Client: What is the target, and where does the binder sit?

Consultant: It is a cupin type-1 domain-containing protein from Acidobacteriaceae, possibly just one domain of it. The site spans a helix, neighboring strands and flanking loops, and the binder is a three-helix minibinder of 63 residues. Structures and outcomes alike are computed here, with no assay behind them.

Client: The target sequence is: MLPRIVLSLTLLTSPAFAQTEPIIHTATDLQQREAKLLEAAKASPTGLAIGRLEDYGNDYTLLVVRTSTGESERHQLFADQMVIKTGTITLVTGGTMQGEHPNNGPGRPGETLGSGIEGGKEVLLQAGDIVHIPAGIPHWIKLAPGITTTYLVFKEK

The starting binder is: SELIKLMILFFEEFFKGTKESLDIAEETLDAIKDYMKENGDTAETSKEALKYLMYLYYRGQGA

Modelled complex:
Amino acid sequence: MLPRIVLSLTLLTSPAFAQTEPIIHTATDLQQREAKLLEAAKASPTGLAIGRLEDYGNDYTLLVVRTSTGESERHQLFADQMVIKTGTITLVTGGTMQGEHPNNGPGRPGETLGSGIEGGKEVLLQAGDIVHIPAGIPHWIKLAPGITTTYLVFKEK
Amino acid sequence: SELIKLMILFFEEFFKGTKESLDIAEETLDAIKDYMKENGDTAETSKEALKYLMYLYYRGQGA
Repeated sequence: MLPRIVLSLTLLTSPAFAQTEPIIHTATDLQQREAKLLEAAKASPTGLAIGRLEDYGNDYTLLVVRTSTGESERHQLFADQMVIKTGTITLVTGGTMQGEHPNNGPGRPGETLGSGIEGGKEVLLQAGDIVHIPAGIPHWIKLAPGITTTYLVFKEK
Repeated sequence: SELIKLMILFFEEFFKGTKESLDIAEETLDAIKDYMKENGDTAETSKEALKYLMYLYYRGQGA
């Protein structure tokens, strides 16, 4: 009797101190993060560096810097909402991913990398542009020589 | 060596794959860079090892 009453009351009161304050990444903080990521991207083998801003399990937020064309990607479980912050890219979507291999790291399950995309749709994107890439759609971010891009990615299930 | 200990720490935390352990793995990359700078380590083997760890870490995030 008493243990069951205590468990019921405990369940009702367990989340009393949940965090409710907003988490803010100010424009200044993002600019400072971007500068650090740019240095990392210059040293990175594929010209890629990523800052993990937020992770809530069912969504997460990345700040990405690329200094060169990297690998093509397919995300089985997440859609990408991308906001181009700086630079100009060619985004290739759809088509057939070439040289597919699993991204078997401890990151997100359902991740695939490739060497490019054949037959996809190409679109030129610049700073301020927003694009939504549905889950399961292959995509590839291409850069002209000497171009650097930064973008935010909001990953959604 | 301290560099090797840091690299072992990176692999341990990276392969745990939790939110918290990936934060530790990222901090460990920074610690490796700082250690190499502070100790004047410019060996090609150290540079290549760091590049490999950076590749593993960033490709695993899903850009």

The baseline is the best design so far, and substitutions are always in the binder. I begin with F to Y at position 15, L to Q at 22 and A to Q at 63. The old residues contact target P106, R52 and the L48/I50/V64 patch, respectively.

Consultant: Predicted binding is essentially unchanged, so the baseline stays. Q22 keeps the R52 contact, Y15 only grazes its loop, and Q63 leaves the hydrophobic patch for target G105, R108 and E111, with a backbone hydrogen bond to target Y60. Gains and losses may cancel.

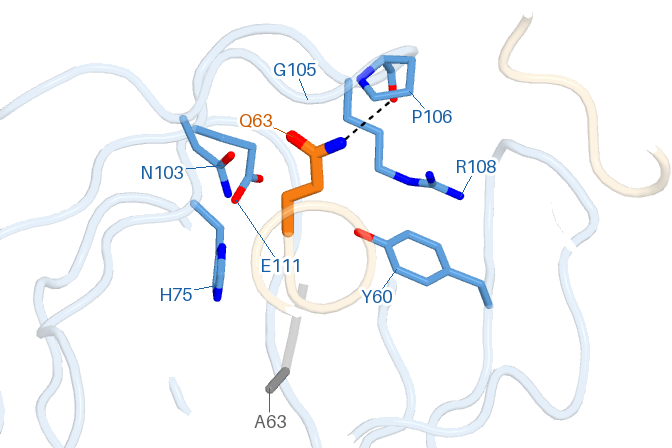
A to Q at position 63 near target Y60, R108 and E111, with the old side chain gray, the new one orange and target residues blue. Only one of the repeated predictions is pictured each time, with dashes for its possible hydrogen bonds; a bond that most other predictions lack is treated as absent in the text.

Client: What about E to M at position 26, Y to W at 55 and A to V at 63? E26 grazes target I50, Y55 meets target P45 and T46 and hydrogen-bonds to E71, and A63 occupies that patch.

Consultant: The modelled interface deteriorates sharply, leaving no reliable pose. Larger side chains at 55 or 63 may fit poorly, but neither is tested alone.

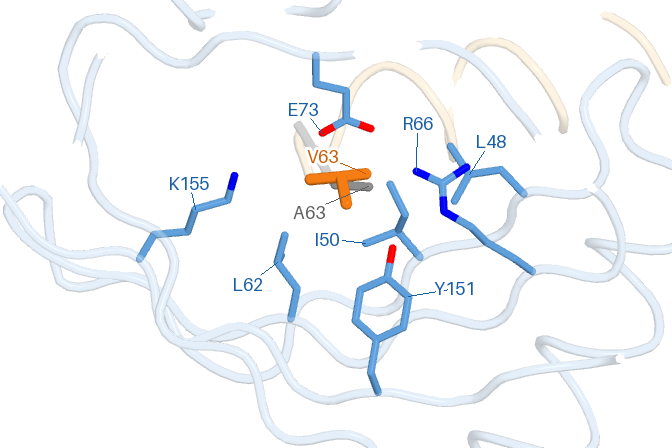
A to V at position 63, with target L48, I50 and Y151.

Client: And E to I at position 2, G to S at 60 and Q to M at 61? E2 has no lasting contact, G60 brushes target N103 and R108, and Q61 lies against target I50 and R52, hydrogen-bonding to the latter.

Consultant: These are expected to reduce affinity greatly. The binder cannot be placed with confidence, so the cause is unclear.

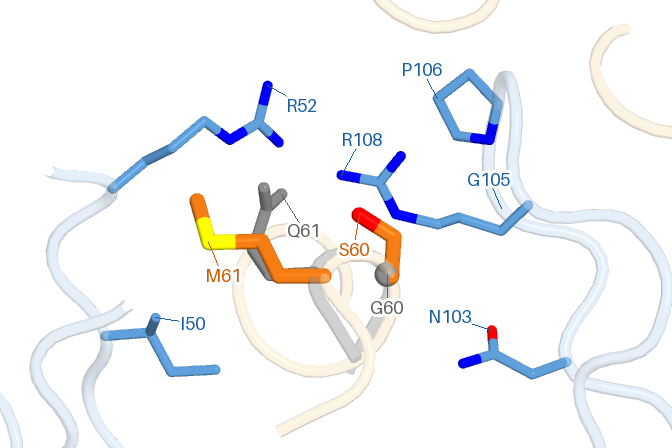
Q to M at position 61 and G to S at 60, with target I50, R52 and N103.

Client: Suppose E to I at position 2 accompanies M to Q at 54, where methionine rests on target A40, A43 and S44?

Consultant: The pair is predicted to diminish binding severely. No dependable pose emerges to show why.

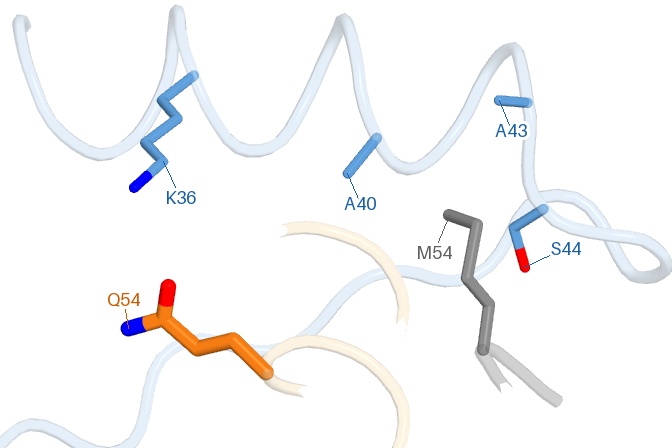
M to Q at position 54, overlaid on the earlier pose, with target A40, A43 and S44.

Client: How about F to W at position 15, E to D at 26 and Y to V at 57? F15 leans on target P106, while E26 and Y57 skim target I50 and R52.

Consultant: The modelled interface deteriorates badly and the placement becomes uncertain. Such light original contacts hardly explain it.

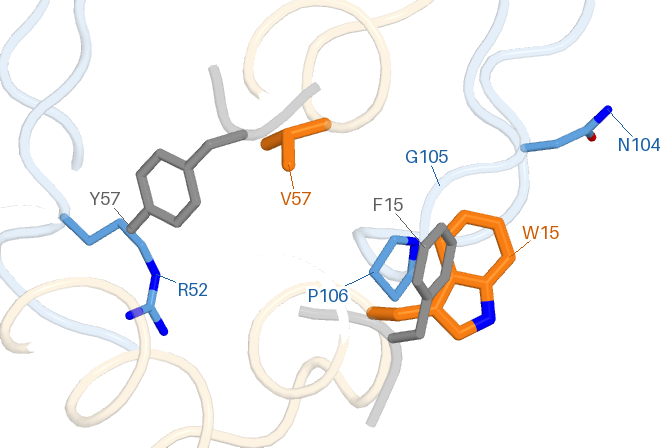
F to W at position 15 and Y to V at 57, overlaid on the earlier pose, with target R52 and P106.

Client: Take R to Q at position 59, G to S at 60 and Q to M at 61. R59 touches target L113, and its backbone bonds to target N103. G60 brushes that loop, and Q61 meets target I50 and R52.

Consultant: This is predicted to boost binding, and all three enter the baseline. Q59 and S60 touch only lightly. M61 keeps both neighbors and adds a backbone bond to target Y60, while the backbone of binder G62 and A63 gains bonds to target H75 and E73. A better-seated tail may be the reason. The substitutions at 60 and 61 fared poorly earlier, so their companions evidently matter.

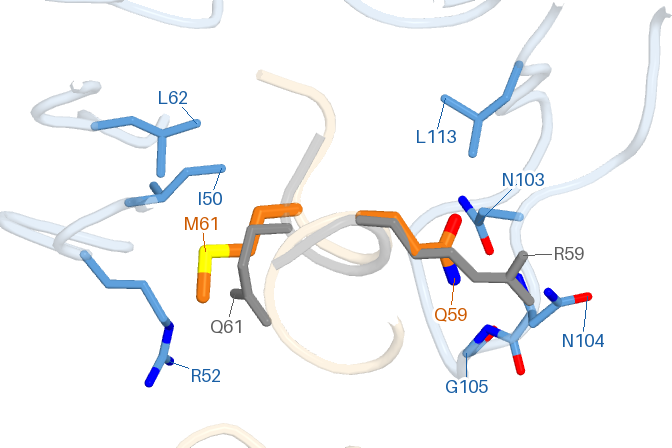
Q to M at position 61 and R to Q at 59, with target I50, R52 and L113.

Client: Now F to L at position 15, M to W at 54 and A to S at 63? F15 barely reaches target N104 and P106, M54 covers target A40, A43 and S44, and A63 sits in its patch.

Consultant: Expected affinity falls steeply. L15 grazes P106, and S63 keeps the patch while hydrogen-bonding to target R66 and E73. W54, however, loses steady contact, perhaps because its ring is too bulky there.

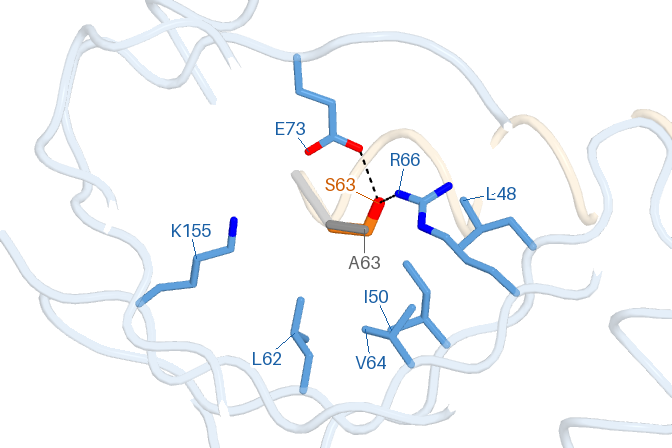
A to S at position 63, with target I50, R66 and E73.

Client: What of F to I at position 14 and Q to W at 59? F14 rests on target G105 and P106, and Q59 skims target N103 and L113.

Consultant: They are predicted to diminish binding drastically, with no trustworthy pose. Losing a ring against proline or crowding position 59 could each contribute.

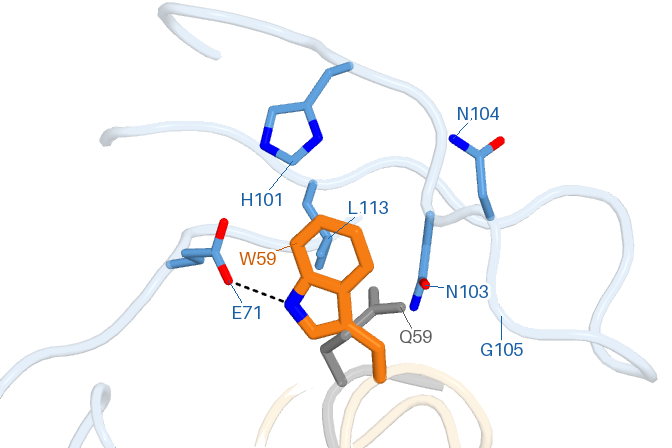
Q to W at position 59, with target E71, N103 and L113.

Client: Consider E to I at position 26, L to K at 56 and A to N at 63. E26 and L56 graze target I50 and N104. A63 fills its patch, its backbone bonded to target E73 and Y151.

Consultant: The modelled interface deteriorates greatly. The binder shifts: I26 loses contact, K56 brushes target N103, and N63 trades its anchoring for a backbone bond to target Y60. Binder E20 also nears target D55, where like charges probably repel.

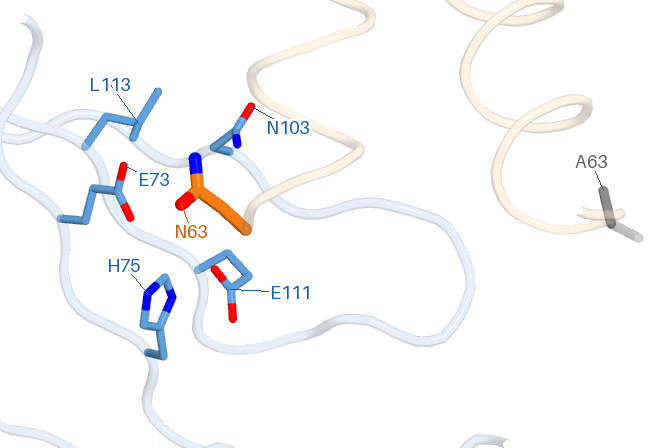
A to N at position 63, with the old binder overlaid on the new pose, near target E73, H75 and N103.

Client: And F to M at position 14 with M to E at 54? The old residues cover target G105 and P106, and target A40, A43 and S44.

Consultant: This is expected to reduce affinity substantially. M14 retains only P106, E54 makes no stable contact, and binder A63 loses target L48 and E73. A charge may be unwelcome against those small helix-end residues.

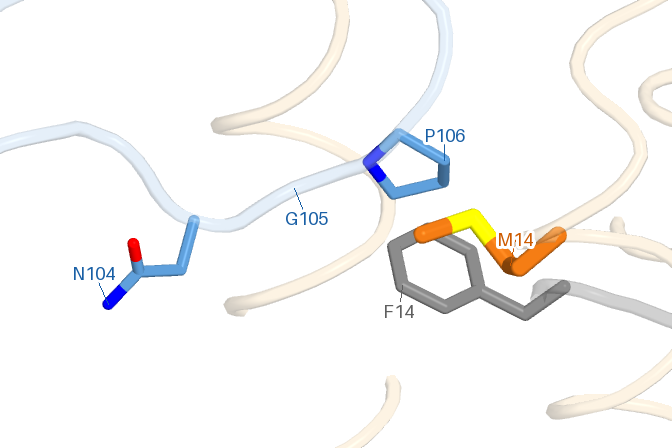
F to M at position 14, with target G105 and P106.

Client: Another variant has K to W at position 33, M to F at 54, Y to G at 55 and Y to D at 57. K33 has no steady partner, M54 and Y55 cover the target from A40 to T46, Y55 also bonds to target E71, and Y57 skims target R52.

Consultant: Predicted binding drops heavily, and no pose is convincing. Glycine removes the tyrosine's contacts and may weaken the helix, though any of the four could contribute.

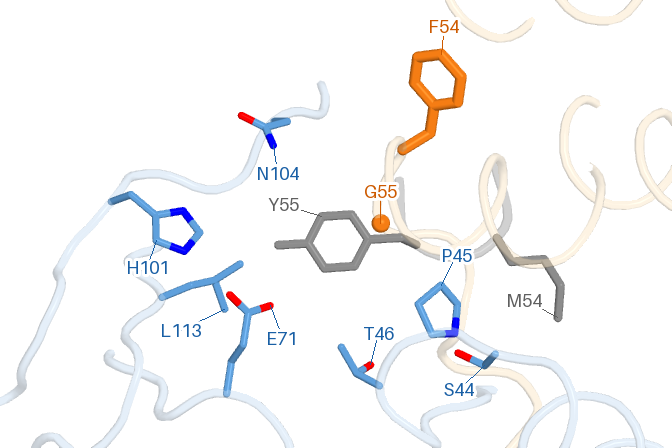
Y to G at position 55 and M to F at 54, overlaid on the earlier pose, with target S44, P45 and E71.

Client: What about L to Y at position 22, M to Q at 54, L to A at 56 and Y to F at 58? In order, they touch target R52, the helix end, N104 faintly, and L48 through I50.

Consultant: The modelled interface deteriorates severely. Without a credible pose, I cannot separate their effects.

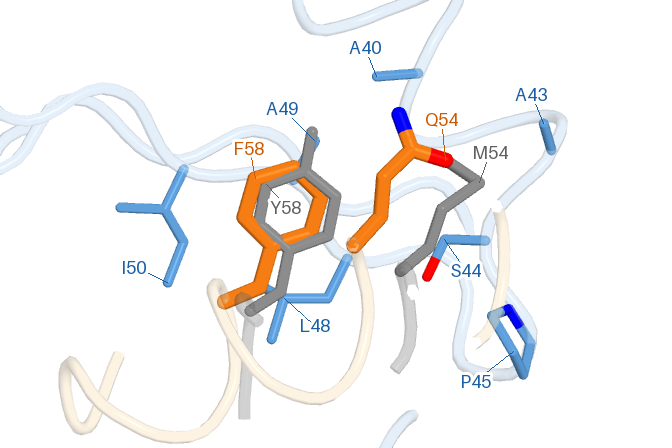
Y to F at position 58 and M to Q at 54, with target A40, S44 and I50.

Client: Try I to K at position 8, F to Y at 14, K to R at 19 and Q to R at 59. I8 has no steady partner, F14 meets target G105 and P106, K19 bonds to target D55's backbone, and Q59 skims target N103 and L113.

Consultant: The set is predicted to diminish binding. K8 stays clear, Y14 keeps P106, and R59 bonds to target P102 and N103. R19 forms a backbone bond with target R52 but brings two positive charges together, a plausible cost.

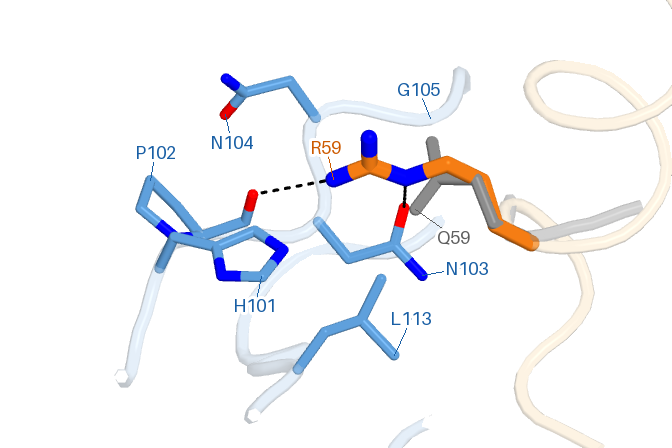
Q to R at position 59, with target P102, N103 and L113.

Client: And E to D at position 26 with Y to F at 55? E26 grazes target I50, while Y55 contacts target P45, T46 and E71.

Consultant: Expected affinity is much lower, and the pose is unresolved. Phenylalanine lacks the hydroxyl to bond with E71, but D26 appears in an earlier poor variant too, so either may matter.

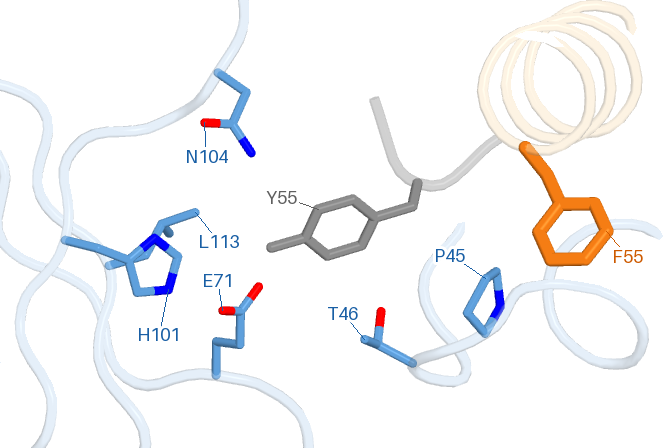
Y to F at position 55, overlaid on the earlier pose, with target P45, T46 and E71.

Client: What about K to M at position 33 and L to V at 53? Neither old residue holds a target contact.

Consultant: The modelled interface improves, and both join the baseline. M33 settles on target A40, binder D30 now rests against target K36, and V53 stays out of contact. Added hydrophobic coverage of the target helix is a likely explanation, although V53 could act indirectly.

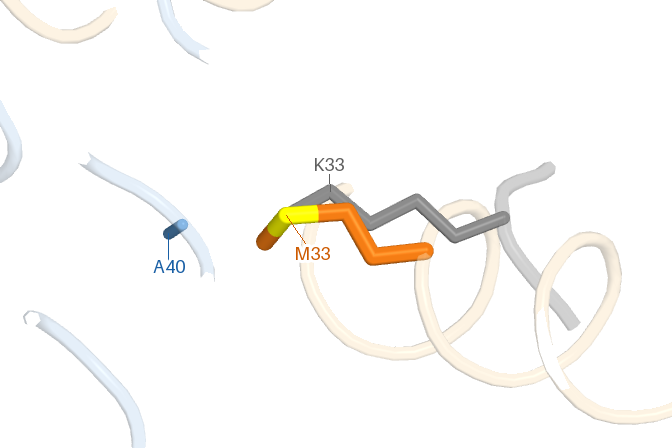
K to M at position 33, with target A40.

Client: Then E to I at position 2, F to Y at 14, A to S at 43 and M to Q at 54? Binder E2 and A43 lack steady contacts, F14 meets target P106, and M54 covers target A40, A43 and S44.

Consultant: These are expected to enhance affinity, and all four carry forward. I2 and S43 remain uninvolved, and Y14 keeps P106. Q54 hydrogen-bonds to the backbone of target A40 and S44, binder K51 bonds to target A43's backbone, and binder E26 gains target G51. A neutral amide probably suits the exposed backbone at a helix end. Given its earlier poor showings, Q54 may need support, perhaps from M33.

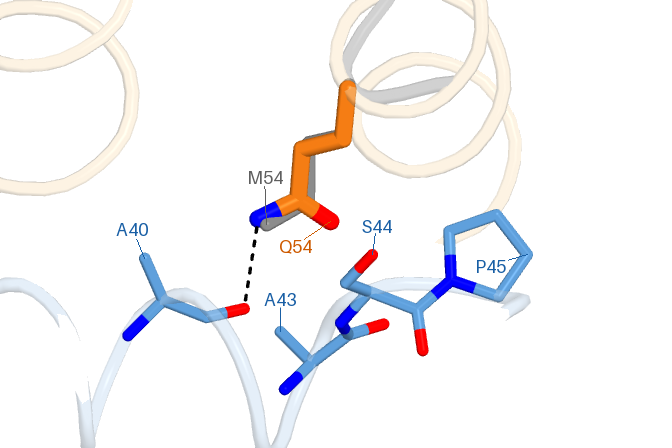
M to Q at position 54, with target A40, A43 and S44.

Client: How about E to Q at position 26 and Y to F at 58? E26 touches target G51 and bonds to target R52's backbone, and Y58 lies across target L48, A49 and I50.

Consultant: The pair is predicted to diminish binding. Both keep their contacts and F58 adds target A40, but binder K51 loses its bond to target A43. The contacts explain little beyond that, and the baseline stays.

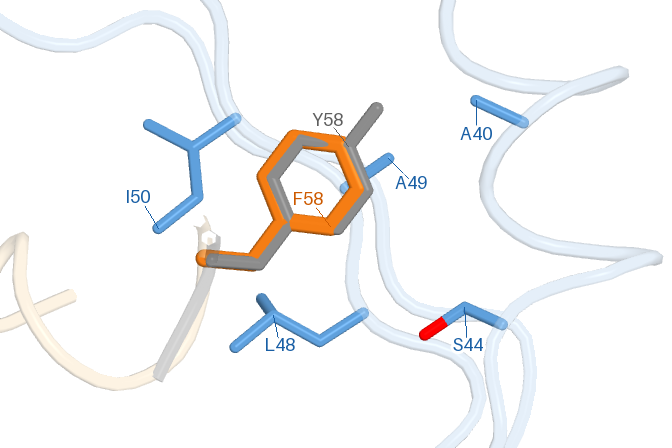
Y to F at position 58, with target A40, L48 and I50.

Client: Which design is best overall?

Consultant: The one that gained I2, Y14, S43 and Q54, on top of M33, V53, Q59, S60 and M61. Its interface is confidently modelled, and its predicted binding is far better than the start's.

Its sequence is: SILIKLMILFFEEYFKGTKESLDIAEETLDAIMDYMKENGDTSETSKEALKYVQYLYYQSMGA

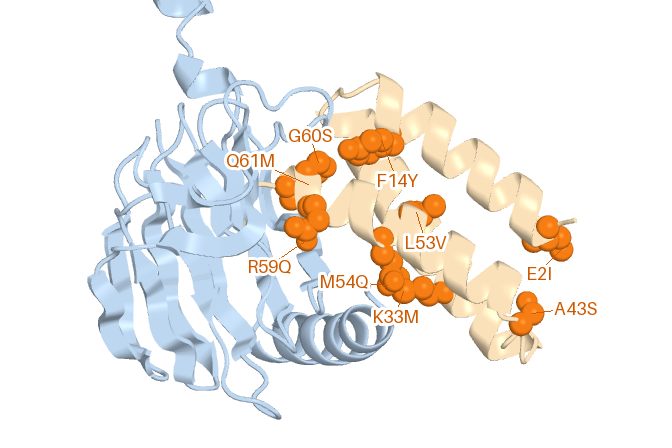
The final complex, with the target pale blue, the binder pale orange and side chains that differ from the start as orange spheres.

Client: What does this target want from a binder?

Consultant: The predictions favor a third helix and tail that carry the interface. That means tyrosine at 55 for target P45, T46 and E71, tyrosine at 58 across target L48 to I50, and methionine at 61 against target I50 and R52. Glutamine suits 59, bonding to target T46 and E71, and suits 54 in the right context. Small G62 and A63 let the tail's backbone bond to the target.

Elsewhere they favor an aromatic ring at 14 on target P106, methionine at 33 on target A40, and glutamate at 26 by target R52's backbone. Binder D23, D34 and K37 complement the charges of target R52, K36 and E39.

They disfavor bulky rings or a negative charge at 54, replacing Y55, enlarging A63, and placing like charges beside target R52 or D55. Since substitutions always came in groups, each of these preferences is an inference.